Client: What is the target, and where does the antibody meet it?

Consultant: It is ImmR, a bacterial helix-turn-helix transcriptional regulator, or possibly one domain of it. The site is a largely charged surface formed by helices and their connecting loops. The binder is an antibody Fv, numbered sequentially along its heavy and light chains. Every structure and outcome here is computed, not measured.

Client: Here is the target sequence: MKYKVKIQELRKEKGLSQQELADKLNISQMMISKYENKSIDPSLERLVEIASILDVSLDELVEFNKIHDKYSKEIKNKW

And here is the starting antibody: VH: QVQLQQPGAELVKPGASVKLSCKASGYFSKFELIHWVKQRPGHGLEWIGEINPSNGKTNYNEKIQKKATLTADKSSSTAFMQLSSLTSEDSAVYYCARDRFGTGFSVWGAGTTVTVSS VL: DILLTQSPAILSVSPGERVSFSCRASQSVSAQLHWYQQRTNGSPRLLIKYTKRLASGIPSRFSGSGSGTDFTLSINSVESEDIANYYCQQQKKLPWTFGSGTKLEIK

Predicted starting complex, target first:
Amino acid sequence: MKYKVKIQELRKEKGLSQQELADKLNISQMMISKYENKSIDPSLERLVEIASILDVSLDELVEFNKIHDKYSKEIKNKW
Amino acid sequence: QVQLQQPGAELVKPGASVKLSCKASGYFSKFELIHWVKQRPGHGLEWIGEINPSNGKTNYNEKIQKKATLTADKSSSTAFMQLSSLTSEDSAVYYCARDRFGTGFSVWGAGTTVTVSS
Amino acid sequence: DILLTQSPAILSVSPGERVSFSCRASQSVSAQLHWYQQRTNGSPRLLIKYTKRLASGIPSRFSGSGSGTDFTLSINSVESEDIANYYCQQQKKLPWTFGSGTKLEIK
Repeated sequence: MKYKVKIQELRKEKGLSQQELADKLNISQMMISKYENKSIDPSLERLVEIASILDVSLDELVEFNKIHDKYSKEIKNKW
Repeated sequence: QVQLQQPGAELVKPGASVKLSCKASGYFSKFELIHWVKQRPGHGLEWIGEINPSNGKTNYNEKIQKKATLTADKSSSTAFMQLSSLTSEDSAVYYCARDRFGTGFSVWGAGTTVTVSS
Repeated sequence: DILLTQSPAILSVSPGERVSFSCRASQSVSAQLHWYQQRTNGSPRLLIKYTKRLASGIPSRFSGSGSGTDFTLSINSVESEDIANYYCQQQKKLPWTFGSGTKLEIK
């Protein structure tokens, strides 16, 4: 299962272009495009930076509740 | 939560300079800006400028007479604003505020009241 | 520079009433508009960031809406502690600018 990182949705909610977000991170706009189309996963350090700039929790950025609910069901089914 | 500490008041003579301090209770991160905002009695908020304490880069409000010079000292976690050639129109409360690159000014100092008197 | 026009200059309401503050930008600021509260003799306090997100510790009676050039701050049930000046601020284009403010009074 691939992780869902809500970079595009949250970026658009904040009214930021890909270039504006890239500039804040000091990376290329191409890299933002790759994160958003999921061809590259951000590192943990990059996720923290993105969450800070987008002003969201890591939980919101990665949809933690959906992942947590799925893993909790899988763990309980193995008992 | 990080706090910003400012001295309460400064009394200065016309033509003099003053250096206002803004001390953070923690270390500056690389994605933080310190802004300076002026508020005269009966007036709203006026953005003076910003500094990135991690690299020293500044932006100033070009519409305001260039009276301010912004600096920062990472080792003491302190930002400074020097105001020069003071006149009575510079009498105001000066705030420093913390921002993470456009996410809003989430932490404000209590402000320093600068009084320029002849 | 982007001019932010706030109207009205003074709002006077009774406790428990809904109130709305208007902020109009001279050009689009997309969603990069923030709202601040400043009580008498106090520092400004961030209320709403990015048009509609509540800042940390802000009661849910505060809300924000709008986009582009027209923005609204609302309090759905005014309390006496809400007596203050309210300012909008844009962070889309340098220099950052604040609106002229709206004073909230309680009848």

How do they fit together?

Consultant: Heavy Lys30 forms a salt bridge with target Glu49, heavy Phe31 rests against Glu49 and Ile53, and heavy Phe101 meets Lys24. Light Ser30 and Gln32 hydrogen-bond to the backbone of target Gly15, while light Ala31 and Tyr50 lie against Lys14. Light Lys49 pairs with target Asp55, light Arg53 with Glu13 and Glu60, and light Lys92 with Glu20. Each trial is compared with the working design, the best so far.

Client: How does heavy Phe101→Tyr affect the favourability of binding?

Consultant: It is predicted to go down. In CDR-H3, the phenylalanine lies against target Lys24 and hydrogen-bonds to it through its own backbone. Tyrosine adds only a hydroxyl, yet the variant cannot be placed reliably on the target, so there are no new contacts to explain the loss. Phe101 stays.

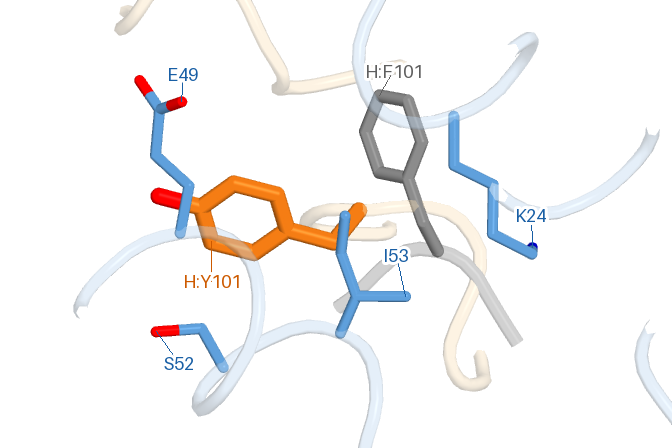
Heavy Phe101→Tyr, with the old side chain in gray, the new one in orange, and target Lys24, Glu49, Ser52 and Ile53 in blue. These views use one predicted model apiece and draw its polar contacts as dashes; some don't hold up in repeat predictions, and the text doesn't count them.

Client: Judge heavy Gly102→Ser: does binding drop?

Consultant: Yes, predicted binding drops. This CDR-H3 glycine only grazes target Lys24, and with serine no dependable arrangement of the complex emerges. Glycine allows backbone shapes that other residues resist, so its value may lie in shaping the loop. The working design keeps it.

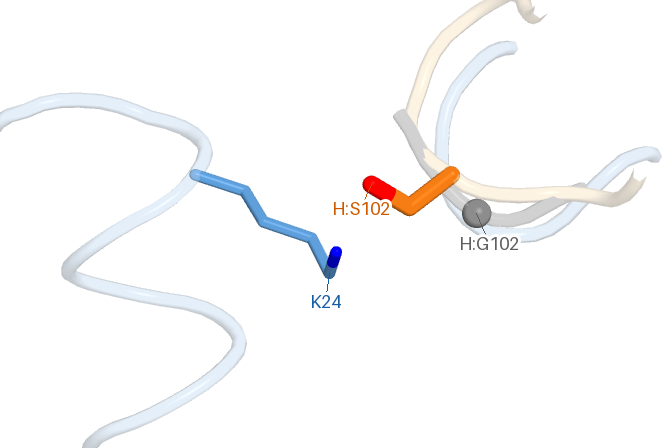
Heavy Gly102→Ser beside target Lys24.

Client: Is the light Lys49→Ile variant a tighter or a looser binder?

Consultant: Looser, by prediction. This framework lysine lies against target Asp55 and forms a salt bridge with it. Isoleucine is shorter and uncharged, so it cannot supply that pairing. This may contribute, though the variant's placement is too uncertain to tell. Lys49 remains.

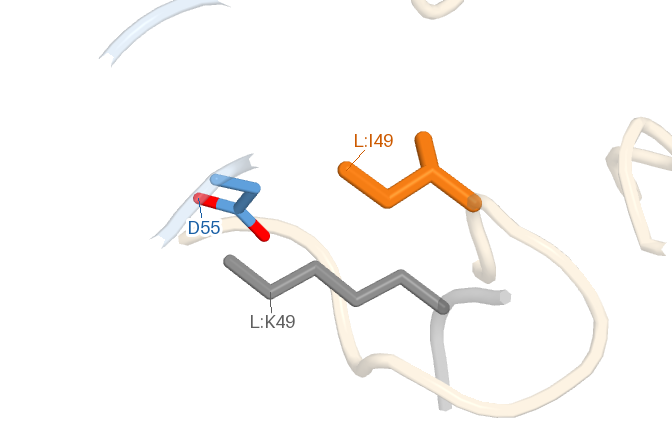
Light Lys49→Ile beside target Asp55.

Client: Would you expect heavy Gly102→Ala to destabilise the complex?

Consultant: Yes, the modelled complex is likely destabilised. Glycine's faint contact with target Lys24 again gives way to an uncertain placement. Since a plain methyl group also does harm, serine's hydroxyl is probably not the issue. I infer that the loop needs glycine's flexibility or small size, and it is retained.

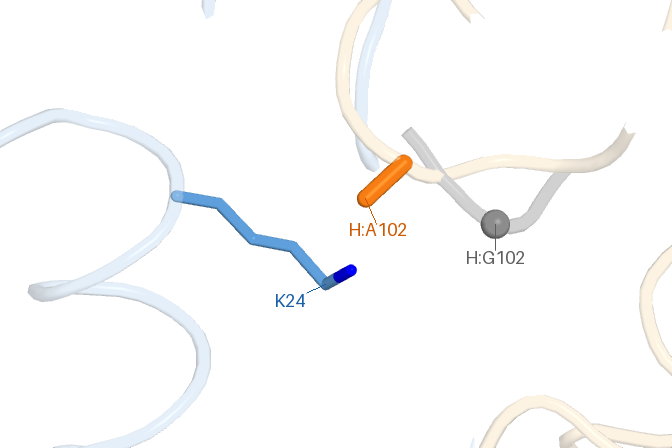
Heavy Gly102→Ala beside target Lys24.

Client: In what direction, if any, would light Ala31→Val move binding?

Consultant: Predicted binding stays about where it is. Both side chains touch target Lys14 from CDR-L1, so valine's extra bulk finds no new partner. Elsewhere, heavy Lys30 settles against target Glu49, while light Arg53 loses its salt bridge to Glu60. The working design is unchanged.

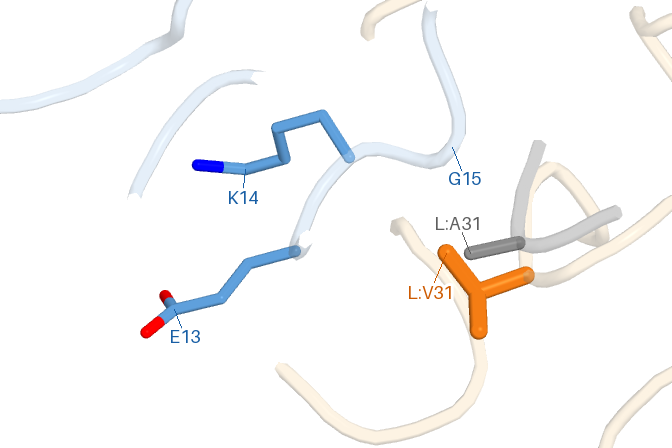
Light Ala31→Val near target Glu13, Lys14 and Gly15.

Client: Describe the change in affinity from light Tyr50→Phe.

Consultant: Predicted affinity rises. This CDR-L2 ring sits against target Lys14 before and after, a sensible pairing because lysine's long carbon stem can lie along an aromatic face. The contacts do not explain the gain. The hydroxyl has no evident partner on the target, so removing it may spare the cost of burying a polar group. Phe50 enters the working design.

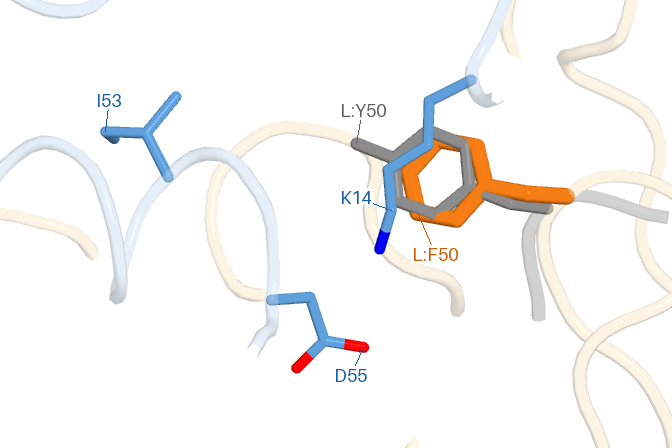
Light Tyr50→Phe with target Lys14, Ile53 and Asp55.

Client: What do light Ser30→Thr and light Ala31→Met together do to the favourability of binding?

Consultant: It goes up in the predictions. Threonine preserves serine's contact with target Gly15, including the hydrogen bond to its backbone. Methionine reaches Glu13, Lys14 and Gly15, where alanine meets only Lys14. Light Gln32 also gains a hydrogen bond to target Glu20, and heavy Lys30 rests against Glu49.

A long, flexible, uncharged side chain plausibly suits this helix end, since it can follow the surface. But the substitutions arrive together, so neither can take the credit alone. Both are carried forward.

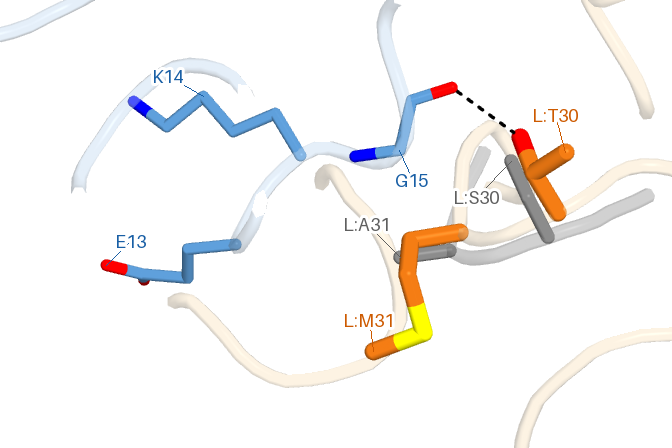
Light Ser30→Thr and Ala31→Met beside target Glu13, Lys14 and Gly15.

Client: Judge heavy Phe101→Tyr on this working design: does binding drop?

Consultant: No, predicted binding holds roughly steady. Tyrosine keeps both the backbone hydrogen bond and the packing with target Lys24, and it also touches Ile53, to no clear benefit. The same substitution hurts the starting design, so its effect appears to depend on the rest of the antibody. Phe101 stays.

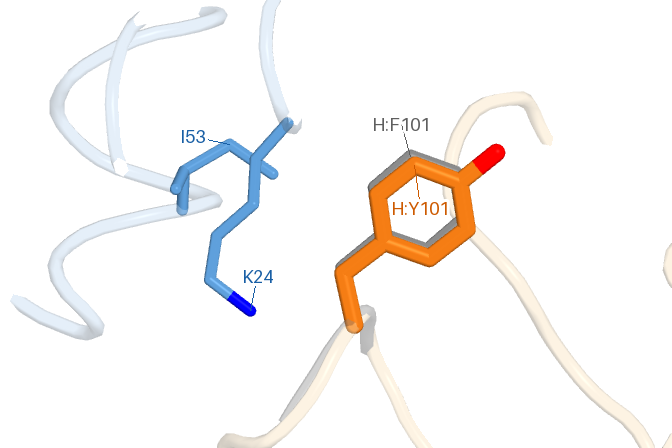
Heavy Phe101→Tyr with target Lys24 and Ile53.

Client: With heavy Gly102→Arg and light Arg53→Gln, is the antibody tighter or looser?

Consultant: It is predicted to be far looser, and it no longer has a reliable position on the target. In the working design, light Arg53 in CDR-L2 bridges to target Glu13 and Glu60 and lies against Lys14, despite their shared positive charge. Glutamine would remove that repulsion but also both salt bridges. Meanwhile, heavy position 102 receives a large positive side chain near target Lys24, where even alanine is unfavourable. Either could be responsible, and neither is kept.

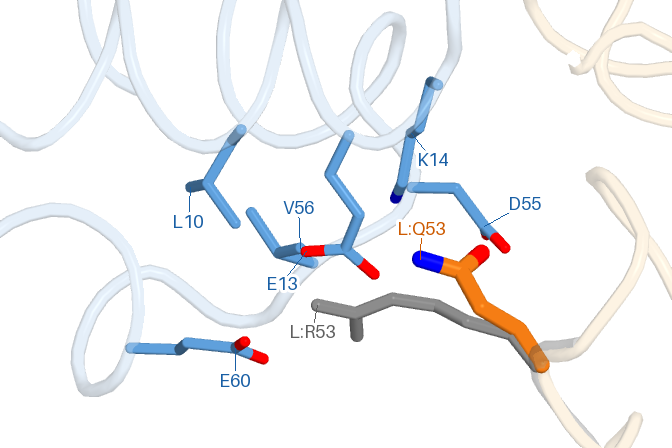
Light Arg53→Gln, with the variant laid onto the earlier design's pose, near target Leu10, Glu13, Lys14, Asp55, Val56 and Glu60.

Client: Would you expect heavy Lys30→Tyr to destabilise the complex?

Consultant: Yes, the prediction points to a less stable complex. Tyrosine still rests against target Glu49 from CDR-H1, but a neutral hydrogen bond replaces lysine's salt bridge. Light Met31 also loses contact with target Glu13. The likely lesson is that Glu49 is better served by an opposite charge, and Lys30 is retained.

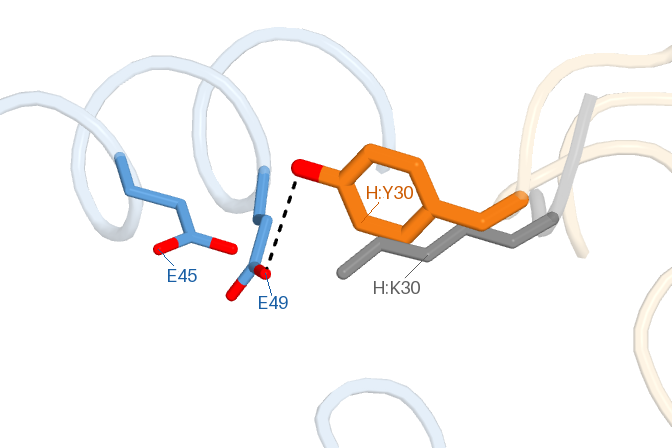
Heavy Lys30→Tyr near target Glu45 and Glu49.

Client: Which way, if any, would heavy Phe31→Leu move binding?

Consultant: Neither way to any clear degree, as modelled. In this working design, the CDR-H1 phenylalanine leans on target Glu49, and leucine does likewise, although neighbouring heavy Lys30 no longer packs against that glutamate. A hydrophobic side chain seems sufficient here, with or without a ring. Phe31 remains.

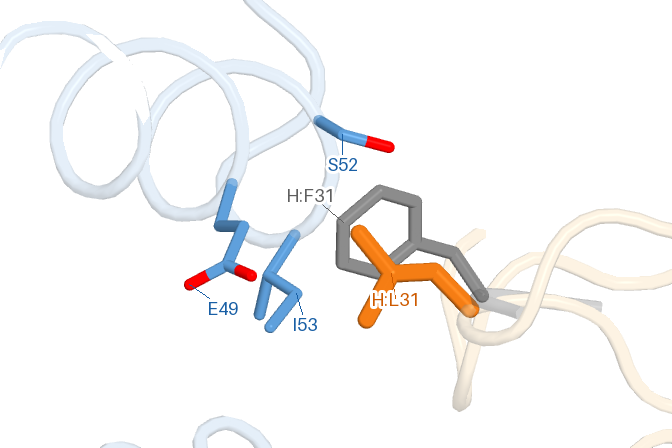
Heavy Phe31→Leu with target Glu49, Ser52 and Ile53.

Client: Describe the change in affinity from heavy Phe101→Arg.

Consultant: Predicted affinity rises. Arginine gives up the ring's packing with target Lys24 but keeps the backbone hydrogen bond. It adds another hydrogen bond, to Lys24's own backbone, and rests against Ile53. Elsewhere, light Gln32 gains contact with target Leu16, while heavy Lys30 loses its packing on Glu49.

Arginine near lysine might look unfavourable, but a backbone carbonyl is a good partner for its hydrogen-bond donors. Tyrosine also reaches Ile53 without benefit, so I infer that the added hydrogen bond matters more. Arg101 joins the working design.

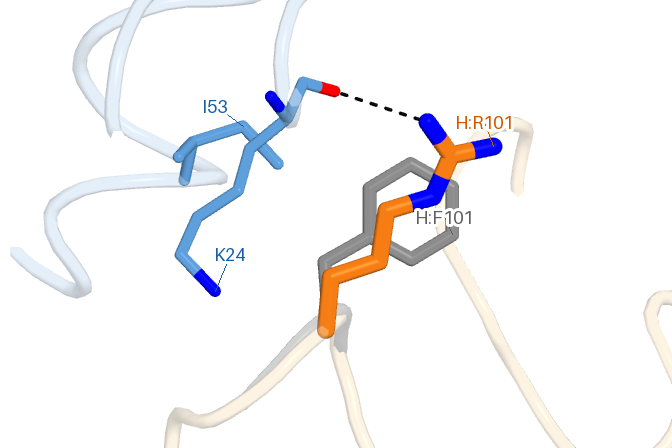
Heavy Phe101→Arg with target Lys24 and Ile53.

Client: How is the favourability of binding affected by heavy Arg100→Leu together with light Met31→Arg?

Consultant: It goes down sharply in the predictions. Heavy Arg100, in CDR-H3, hydrogen-bonds to both the side chain and backbone of target Ser52 and forms a salt bridge with Asp55. Leucine loses all of this and merely brushes Ile53. Light Met31 lies against target Lys14 and Gly15, whereas arginine only skims the stretch from Lys12 to Gly15, bringing positive charge near its lysines. Both regions lose contact, so the blame cannot be apportioned. Neither substitution is kept.

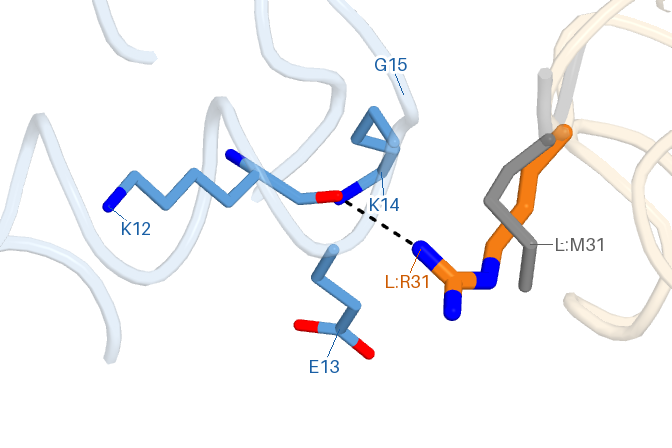
Light Met31→Arg near target Lys12, Glu13, Lys14 and Gly15.

Client: Judge light Lys49→Arg: does binding drop?

Consultant: Yes, predicted binding drops a long way. Arginine keeps both the packing and the salt bridge with target Asp55, and the only contact lost is that of light Arg53 against target Lys14. That hardly explains so large a fall. With isoleucine also unfavourable, I infer that this position needs lysine's slender shape as well as its charge. Lys49 stays.

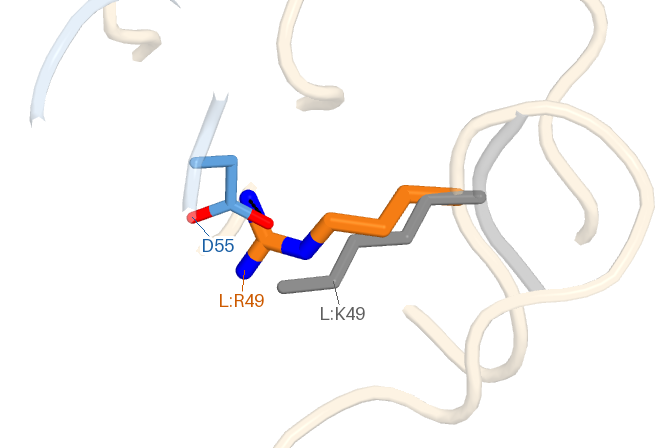
Light Lys49→Arg beside target Asp55.

Client: Is the heavy Thr103→Ser variant tighter or looser?

Consultant: Looser, according to the prediction. Both residues touch target Asp55 from CDR-H3. With serine, heavy Lys30 packs against target Glu49 and heavy Arg100 against Ser52, while light Arg53 loses its packing with Lys14. These shifts give no clear explanation, though threonine's methyl group may help fill the space or steady the loop. Thr103 is retained.

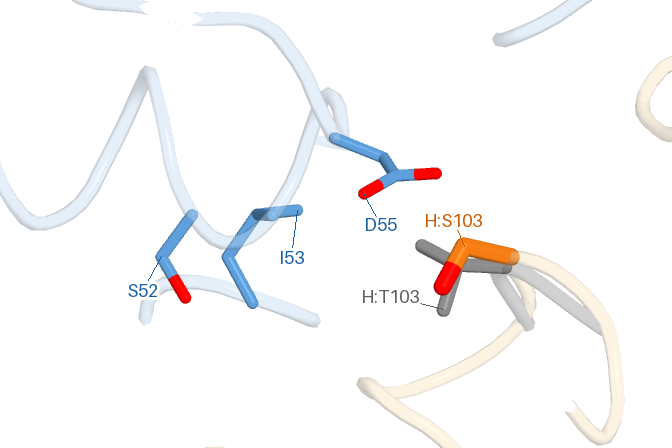
Heavy Thr103→Ser near target Ser52, Ile53 and Asp55.

Client: Which design comes out best overall?

Consultant: The one carrying heavy Phe101→Arg with light Ser30→Thr, Ala31→Met and Tyr50→Phe. It is predicted to bind far better than the starting antibody, although its modelled interface is only moderately certain.

Its sequence is: VH: QVQLQQPGAELVKPGASVKLSCKASGYFSKFELIHWVKQRPGHGLEWIGEINPSNGKTNYNEKIQKKATLTADKSSSTAFMQLSSLTSEDSAVYYCARDRRGTGFSVWGAGTTVTVSS VL: DILLTQSPAILSVSPGERVSFSCRASQSVTMQLHWYQQRTNGSPRLLIKFTKRLASGIPSRFSGSGSGTDFTLSINSVESEDIANYYCQQQKKLPWTFGSGTKLEIK

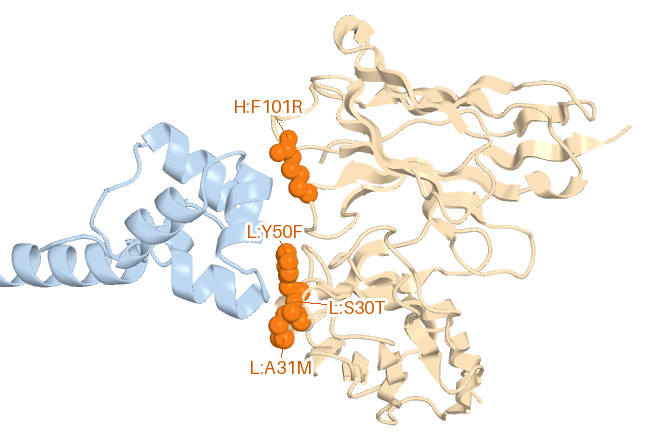
The whole final complex, with the target in pale blue, the antibody in pale orange, and side chains that differ from the start as orange spheres.

Client: So what does this target want from a binder?

Consultant: The predictions favour positive side chains facing its acidic residues: heavy Lys30 at Glu49, and heavy Arg100 and light Lys49 at Asp55. Light Arg53 at Glu13 and Glu60, and light Lys92 at Glu20, fit that pattern, though their individual worth, like that of Arg100, is not isolated.

They also favour hydrogen bonds to the target's backbone, from heavy Arg101 at Lys24, heavy Arg100 at Ser52, and light Thr30 and Gln32 at Gly15. Target Lys14 appears to suit uncharged, hydrophobic neighbours such as light Phe50 and Met31. Heavy position 31, near target Glu49 and Ile53, accepts phenylalanine or leucine.

The predictions argue against adding a side chain at heavy Gly102, trimming heavy Thr103 to serine, or trading heavy Lys30's charge for tyrosine. They also disfavour replacing light Lys49, even with an arginine that preserves its salt bridge.